The target was an ELMO domain-containing protein from a flowering plant (Mesangiospermae). Its binding site comprised two helical stretches and their adjoining loops, with exposed hydrophobic side chains set among polar and charged ones.

Target sequence: MFLCIITESFQRLLNKQDGHRAEWEYPFAVAGINISFMLTQMLDLKAGYPSSLSGICFLQLLEDDEMAFDNLFCVAFQMMDAQWLAKRATYMEFNDVLKSTRMELELELALEGISSVKDLPAYNLLR

The binder was an antibody Fv, numbered here sequentially along each chain.

Starting design: VH: EVQLQESGPSLVKPSQTLSLTCSVTGDSITNRSSNWIRKFPGNKLEYMGYILTERLIYYSPSLKSRISITRDTSKNQHYLQLNSVTSEDTATYYCASGGRLNPMLLLYWGQGTTLTVSS VL: DIVMTQSHKFMSTSVGHRVSITCKASQDVGLFVAWYQQKPGQSPKLLIYWASRRFTGVPDRFTGSGSGTDFTLTISNVQSEDLADYFCQQNRYLPATFGGGTKLEIK

Here is the predicted structure of the unmutated complex.
Amino acid sequence: MFLCIITESFQRLLNKQDGHRAEWEYPFAVAGINISFMLTQMLDLKAGYPSSLSGICFLQLLEDDEMAFDNLFCVAFQMMDAQWLAKRATYMEFNDVLKSTRMELELELALEGISSVKDLPAYNLLR
Amino acid sequence: EVQLQESGPSLVKPSQTLSLTCSVTGDSITNRSSNWIRKFPGNKLEYMGYILTERLIYYSPSLKSRISITRDTSKNQHYLQLNSVTSEDTATYYCASGGRLNPMLLLYWGQGTTLTVSS
Amino acid sequence: DIVMTQSHKFMSTSVGHRVSITCKASQDVGLFVAWYQQKPGQSPKLLIYWASRRFTGVPDRFTGSGSGTDFTLTISNVQSEDLADYFCQQNRYLPATFGGGTKLEIK
């Protein structure tokens, strides 16, 4: 079960239903499955050594935090939610928002000075 | 200012081991990735590998059986060893400092040292 | 391995002109392209990273653009000291790979 770890920050996301957040709400379970798949592809973890920059970055985060994947998943979920609201997206734009979320996450992982998932700018979305 | 300097032999015989040293000043090598790149006659650049930490080392697949990259953080140096060289290993060898989380972005390069493998 | 192709091995221009050097990736590398300058007798120097960000000390006349598979380095107001080989590099995937280079000659 890697869709999401139940935390107080993540529970606020699950319960964050406040009037008209967006014209169309994305299916929450579908988003979770797609973000998990996106992360698996983005990180490109193989037996041995990853073939992607994001995978190299993730291995460094994982050395100091066994929960790095779960924390990254929660960050990615919050990033997607923020982009969904900012675009006032509809269900027809789901894949576009997911693609945009992946690119933003890859850029954040490549920032200088990141030593933990908590250092990602998007981590502030969990607070 | 970050500066890198390669040192080692300029001539090596076929089947021998090439050993090069990169001396770094102006920053600790623990803050960056330590990389080796070579340029062949004909102007082609080839990425060889990096050491980020002793647990996070990468070697290009074409070289993986022959290459070793190590470092000595107390001397602020990193090292290239390439075993069983042939004339195809004749090139200019560069060391370079990259980013810690983006290790293949080569921020600062050494002067380069030309190695000839005589047949 | 991802192939980076610089279709023009040699380009010629004049001082004050604008030149654009292209680079094409064999697959999607997002924004993870760097450009390096190597002047005669010198080592390479980083100019551009993340497709469009200038490295420290790089003059404003150097600009990078593109994403995905198609990338461009543009040199505006070319100066005589811009005589160099220019290499693109993808660094989204291992191993990082370089283009074959474009030699810029100044008339």
């Amino acid at each position: 079960m890697f869709l999401c770890i139940i935390t107080e920050s993540f529970q606020r996301l699950l319960n964050k239903q406040d009037g008209h957040r967006a014209e169309w709400e994305y299916p929450f379970a579908v988003a979770g499955i797609n973000i998990s798949f996106m992360l698996t592809q983005m990180l490109d973890l193989k037996a041995g050594y990853p073939s992607s920059l994001s995978g190299i970055c993730f291995l460094q985060l994982l050395e100091d935090d066994e929960m790095a994947f779960d924390n990254l998943f929660c960050v990615a979920f919050q990033m997607m939610d923020a982009q969904w609201l900012a675009k006032r997206a509809t269900y027809m734009e789901f894949n576009d928002v997911l693609k945009s979320t992946r690119m933003e996450l890859e850029l954040e992982l490549a920032l200088e000075g990141i030593s933990s998932v908590k250092d990602l700018p998007a981590y502030n979305l969990l607070r | 200012e970050v500066q890198l300097q390669e040192s080692g032999p300029s001539l090596v015989k076929p089947s021998q081991t090439l050993s090069l040293t990169c001396s770094v000043t102006g920053d600790s090598i623990t803050n960056r990735s330590s990389n080796w790149i070579r340029k062949f006659p004909g102007n082609k650049l080839e990425y060889m590998g990096y050491i980020l930490t002793e647990r996070l080392i990468y070697y290009s697949p074409s070289l993986k059986s022959r290459i070793s990259i190590t470092r000595d953080t107390s001397k602020n140096q990193h090292y290239l060893q390439l075993n069983s060289v042939t004339s195809e290993d004749t090139a200019t060898y560069y060391c370079a400092s990259g980013g810690r989380l983006n290790p293949m972005l080569l921020l600062y390069w050494g002067q380069g040292t030309t190695l000839t493998v005589s047949s | 391995d991802i192939v980076m192709t610089q279709s023009h091995k040699f380009m010629s221009t004049s001082v004050g002109h604008r030149v654009s050097i292209t680079c094409k990736a064999s697959q999607d590398v997002g924004l993870f392209v760097a450009w390096y300058q190597q002047k005669p007798g010198q080592s390479p120097k980083l100019l551009i990273y993340w497709a469009s960000r200038r490295f420290t000390g790089v003059p404003d006349r150097f600009t990078g653009s593109g994403s995905g598979t198609d990338f461009t380095l543009t040199i505006s107001n070319v100066q005589s000291e811009d005589l160099a080989d220019y290499f693109c590099q993808q660094n989204r995937y291992l191993p990082a790979t370089f283009g074959g280079g474009t030699k810029l000659e100044i008339k």

Initially, the heavy chain lay across target Y49 and the helix bearing I56 and Q60. The light chain followed the target's S51 to L53 segment and reached the second helix around E106 and L107. All structures and binding outcomes were computed, and none was measured. Each step was compared with the baseline, the best design up to that point.

In step 1, heavy-chain N102S + light-chain L94I gave a much weaker predicted binder than the baseline. N102 had rested against target L53. L94 had contacted target S51 and I56 and formed a backbone-to-backbone hydrogen bond with S51. The variant could not be placed reliably on the target, so its contacts were unknown. A shorter side chain at 102 or branching near the backbone at 94 might have disturbed the fit, but the two effects could not be separated.

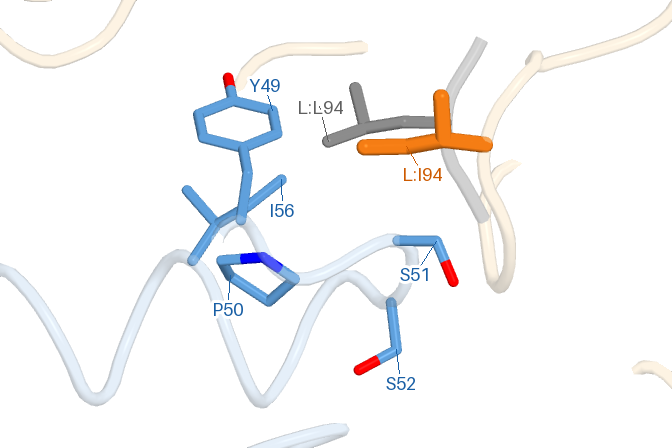
Light-chain L94I is shown near target S51 and I56, with the old side chain in gray, the new one in orange and target residues in blue. Dashes in these pictures mark polar contacts in a single prediction; the text goes by what most predictions agree on, which may be fewer bonds.

In step 2, predicted engagement of the target waned with heavy-chain L56I + I57R. L56 had lain against target L59 and Q60, whereas isoleucine only grazed Y49, Q60 and E63. Position 57 went from a marginal contact with target Y49 to a hydrogen bond through its own backbone. That bond may not have compensated for the looser packing at 56, although neither change was tested alone.

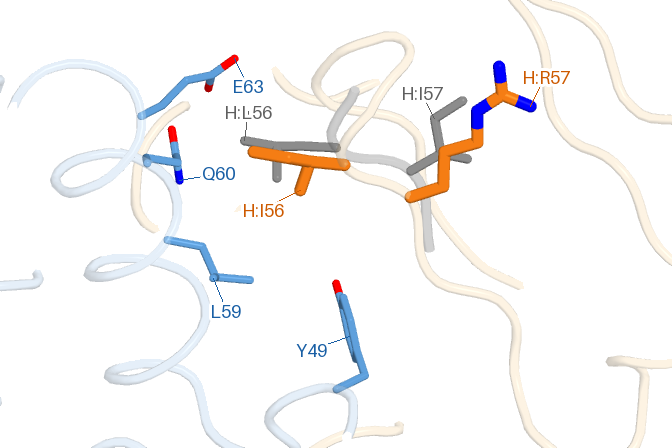
Heavy-chain L56I + I57R is shown with target Y49, L59, Q60 and E63.

In step 3, light-chain F32L impaired predicted binding. The phenylalanine had bridged the two helices, contacting target L53, E106 and L107, and no dependable model of the complex was obtained with leucine. Since leucine is also hydrophobic, the size and flat face of the ring probably mattered.

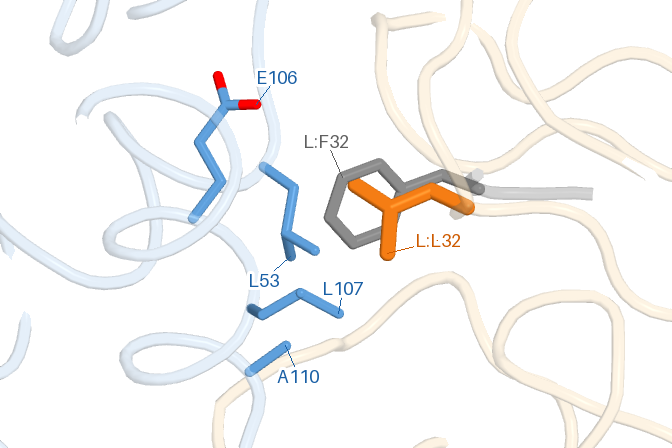
Light-chain F32L is shown with target L53, E106, L107 and A110.

In step 4, heavy-chain R100Y + light-chain L94K was classed as strongly affinity-reducing in the prediction. R100 had hydrogen-bonded to target Q60 through its backbone, and L94 had sat against target S51 and I56. The variant had no well-defined binding position. Lysine would have brought a charge to the nonpolar surface of I56, but this pair alone could not show which change was responsible.

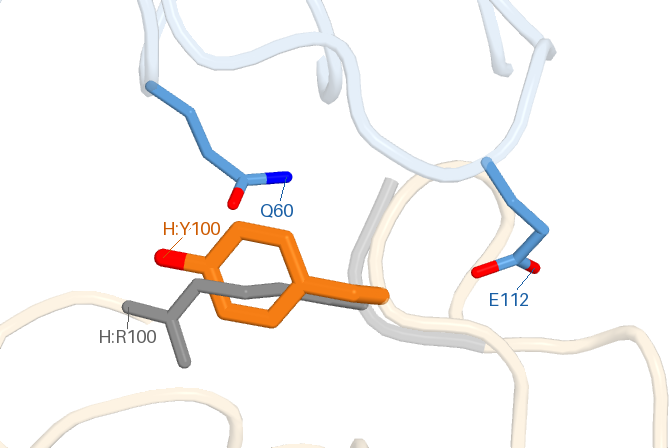
Heavy-chain R100Y is shown near target Q60 and E112, with the variant laid onto the earlier design's pose.

In step 5, light-chain L31E conferred greatly diminished predicted binding. L31 had made a hydrophobic contact with target L107, and the variant's placement was uncertain. Glutamate probably suited this spot poorly because it put a carboxylate against a leucine and near the acidic target E106.

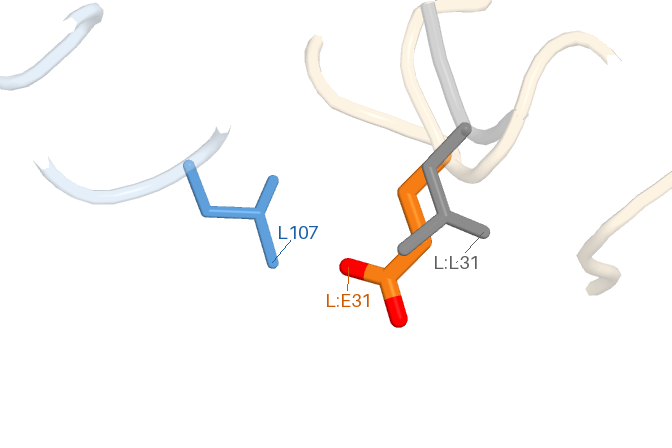
Light-chain L31E is shown beside target L107.

In step 6, light-chain L94K alone gave a far weaker predicted binder. Again, no reliable complex replaced the contacts of L94 with target S51 and I56. This change was therefore sufficient for a large loss like that in step 4, plausibly because lysine had to shed water without gaining an acidic partner.

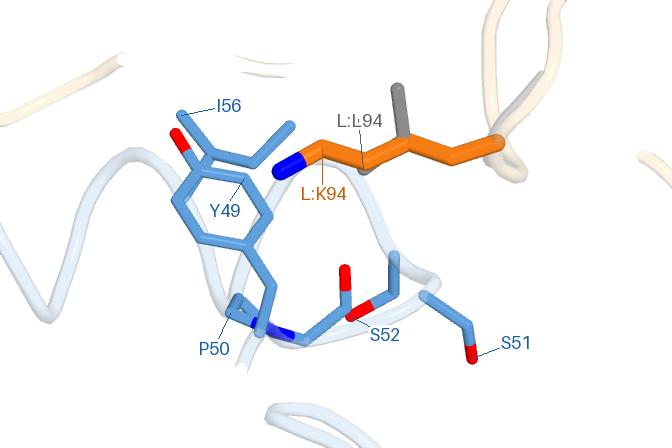
Light-chain L94K is shown near target S51 and I56, with the variant laid onto the earlier design's pose.

In step 7, predicted engagement persisted about unchanged with heavy-chain Y50V + light-chain L94Y. Y50 had hydrogen-bonded to target Y49 and touched I56, whereas valine made no consistent contact. Tyrosine at 94 kept the backbone bond and packing with target S51 but lost I56. Heavy-chain P103 also left target I56, while heavy-chain Y58 came into contact with it, which may have offset these losses. The starting design remained the baseline.

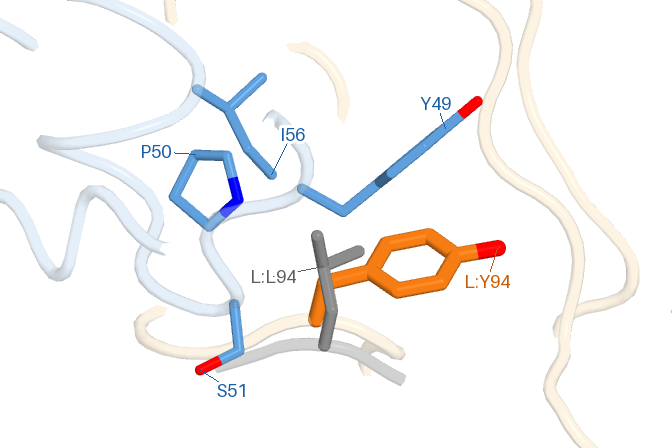
Light-chain L94Y is shown with target Y49, P50, S51 and I56.

In step 8, heavy-chain R100K had essentially no effect on predicted binding and was not retained. Lysine made the same backbone hydrogen bond to target Q60 as arginine. The result was consistent with a contact that did not involve the side chain and with a change that preserved the positive charge.

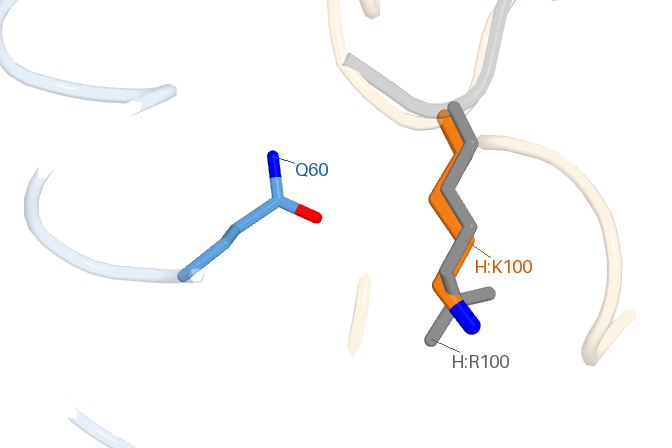
Heavy-chain R100K is shown beside target Q60.

In step 9, heavy-chain P103V was classed as affinity-enhancing in the prediction and became part of the baseline. Both proline and valine lay against target I56, so the contacts did not explain the gain. Valine may have fitted that hydrophobic surface more closely, or removing the proline ring may have let the CDR-H3 loop settle differently.

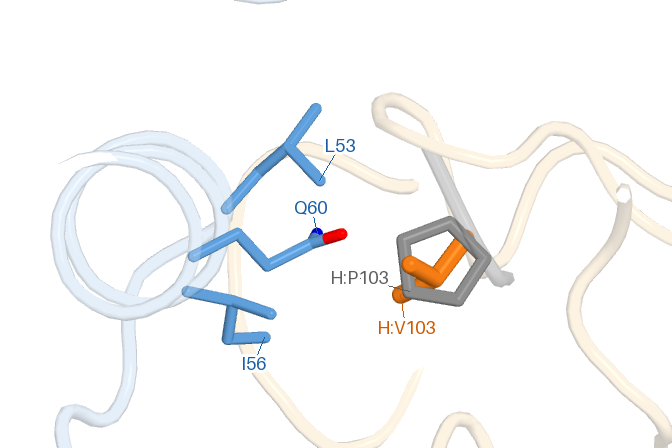
Heavy-chain P103V is shown with target L53, I56 and Q60.

In step 10, heavy-chain R100Y + light-chain G30E conferred diminished predicted binding against the new baseline. Tyrosine kept the backbone bond to target Q60, added a hydrogen bond to D64 and contacted S115. G30 had only brushed target M103, whereas glutamate formed a salt bridge with target R102 but also approached the like-charged E106.

Nearby, heavy-chain L101 gained contacts with target L61 and S115, and heavy-chain N102 bonded to the backbone of target A110. However, light-chain L31 and F32 both lost target L107, and light-chain W50 lost target L111. The loss of this hydrophobic packing probably outweighed the additions, although it could not be assigned to either change.

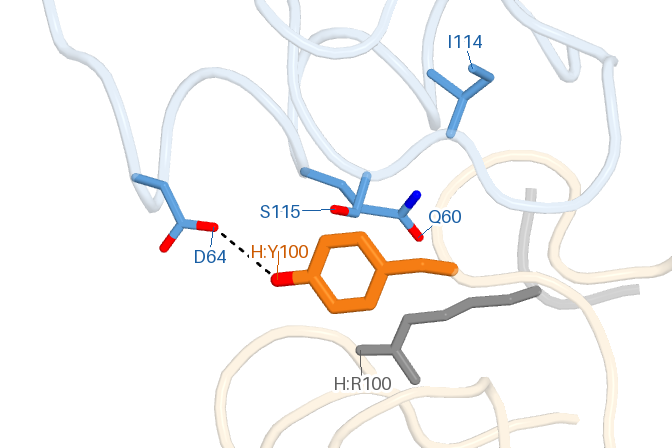
Heavy-chain R100Y is shown with target Q60, D64, I114 and S115.

In step 11, heavy-chain L56H + light-chain F32R gave a much weaker predicted binder. In the baseline, L56 contacted target L59, and F32 spanned target L53, E106 and L107. The variant yielded no trustworthy binding arrangement. Both changes put polar groups against target leucines, a likely source of the loss, but their separate contributions were unresolved.

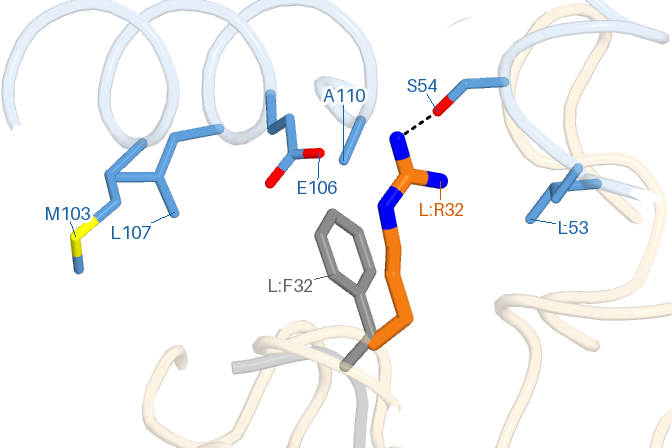
Light-chain F32R is shown with target L53, S54, M103, E106, L107 and A110.

In step 12, predicted engagement declined with light-chain R92N. Arginine had formed a salt bridge with target E106 while lying near the like-charged target R102. Asparagine removed both interactions and kept the backbone-to-backbone bond with target L53. The attraction to E106 was thus apparently worth more than relief from the repulsion.

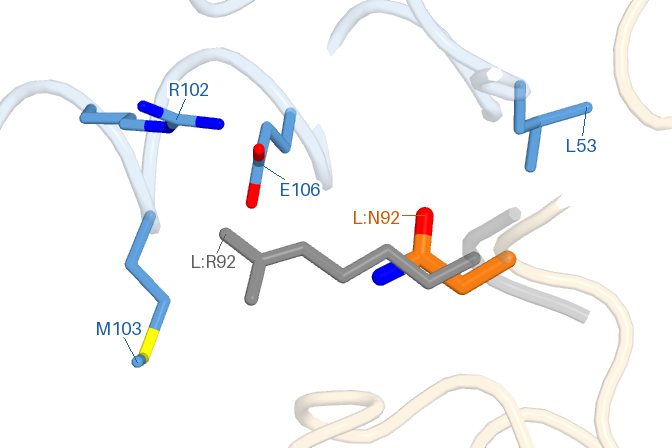
Light-chain R92N is shown with target L53, R102, M103 and E106.

In step 13, light-chain Y93S severely impaired predicted binding. The tyrosine had lain against target S52, whereas serine made only a glancing contact with S51. The large ring probably supplied surface coverage that serine could not, and it may also have supported the neighboring light-chain residues 92 and 94, which bonded to the target backbone.

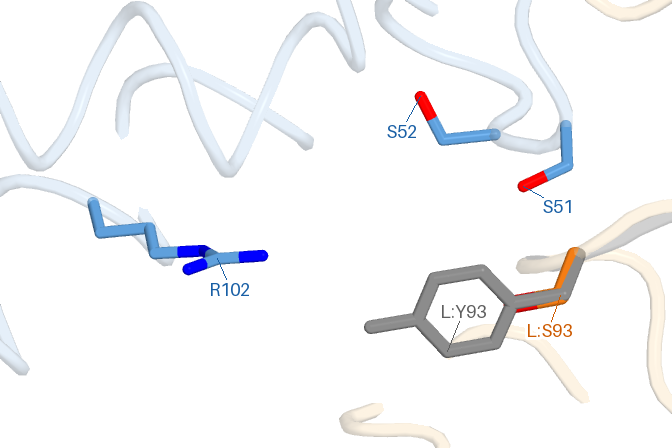
Light-chain Y93S is shown with target S51, S52 and R102.

In step 14, light-chain N91I was classed as affinity-neutral in the prediction and was not carried forward. Both side chains were at the margin of contact with target L53. Heavy-chain M104 replaced heavy-chain N102 against that leucine, and light-chain Y93 gained a hydrogen bond to target R102. These rearrangements brought no evident net benefit.

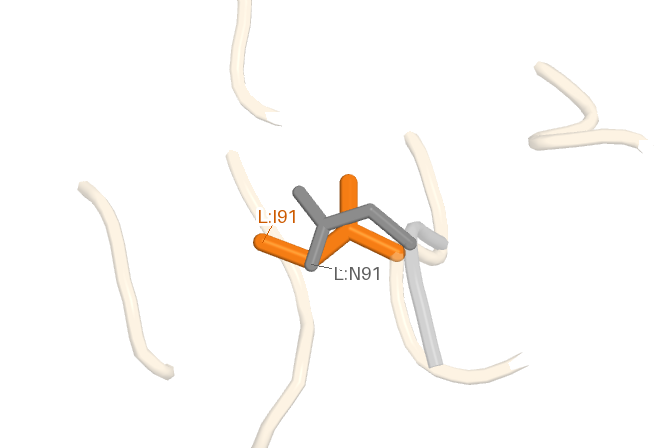
Light-chain N91I is shown with no target residue close enough to be drawn.

In step 15, heavy-chain L107R + light-chain N91D conferred improved predicted binding, and both changes entered the baseline. Heavy-chain L107 had made no consistent target contact, whereas arginine reached target E112, lying against it and forming a salt bridge. Aspartate at 91 remained peripheral to target L53, and heavy-chain N102 lost its contact with that residue. The new charge pair was the most plausible source of the gain, although the arginine was not tested alone.

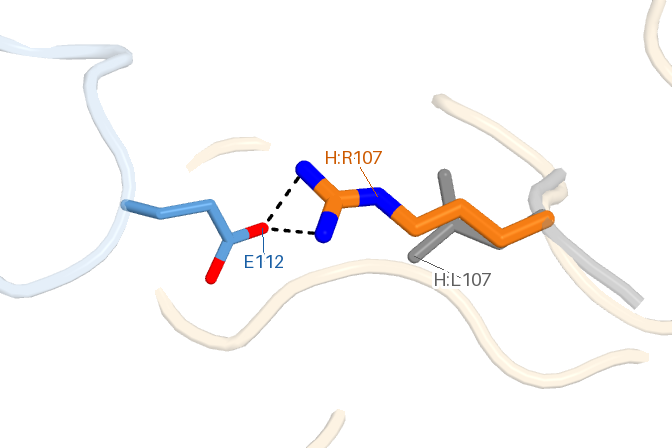
Heavy-chain L107R is shown with target E112.

In step 16, heavy-chain L101R gave a stronger predicted binder and was retained. Leucine had contacted target C57, Q60 and I114. Arginine gave up Q60, kept C57 and I114, and extended along A110, L111 and E112. It hydrogen-bonded to the target backbone at C57 and L109, while its own backbone bonded to E112. Heavy-chain R100 and N102 also gained backbone bonds to target E112. Arginine probably suited this position because its long aliphatic segment preserved packing while its guanidinium group reached backbone carbonyls that leucine could not bond to.

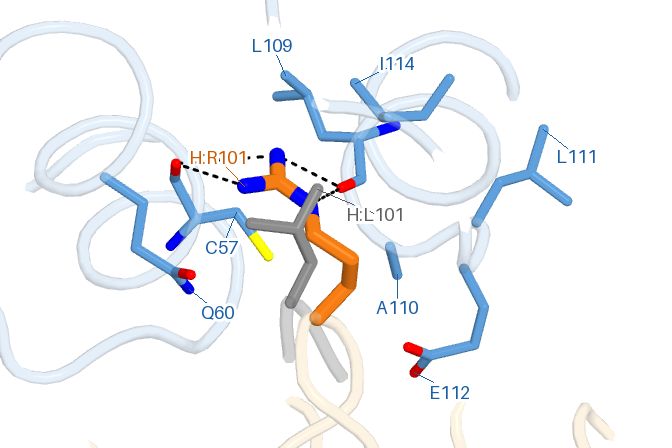
Heavy-chain L101R is shown with target C57, Q60, L109, A110, L111, E112 and I114.

The best design overall combined heavy-chain L101R + P103V + L107R with light-chain N91D. Its predicted binding was far better than that of the starting design, and its interface was modelled with confidence.

Final design: VH: EVQLQESGPSLVKPSQTLSLTCSVTGDSITNRSSNWIRKFPGNKLEYMGYILTERLIYYSPSLKSRISITRDTSKNQHYLQLNSVTSEDTATYYCASGGRRNVMLLRYWGQGTTLTVSS VL: DIVMTQSHKFMSTSVGHRVSITCKASQDVGLFVAWYQQKPGQSPKLLIYWASRRFTGVPDRFTGSGSGTDFTLTISNVQSEDLADYFCQQDRYLPATFGGGTKLEIK

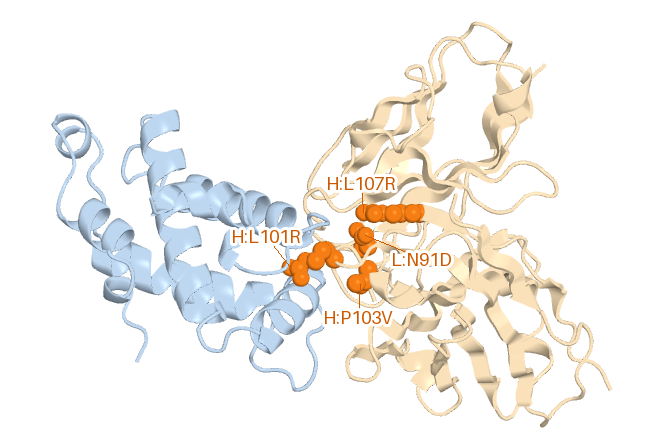
The final complex is shown with the target in pale blue, the binder in pale orange and side chains that differ from the start as orange spheres.

Taken together, the predictions favored hydrophobic coverage of target L53, I56 and L107, supported by well-placed positive charges. In the heavy chain, they favored valine over proline at 103 against target I56, and arginine at 101 to bond to the target backbone. Arginine at 107 beside target E112 and leucine at 56 against target L59 were also supported, though only by paired changes. Heavy-chain 100 bonded through its backbone and accepted either arginine or lysine.

In the light chain, the predictions favored leucine at 31 and phenylalanine at 32 over target L107, arginine at 92 opposite target E106, and tyrosine at 93 against target S52. Position 94 appeared to need an uncharged residue that preserved the backbone bond to target S51: leucine served, tyrosine was tolerated in one pairing, and isoleucine remained in doubt. The changes to avoid were glutamate at light-chain 31, lysine at 94, smaller replacements for the rings at 32 and 93, loss of the charge at 92, and new polar contacts gained at the expense of hydrophobic packing.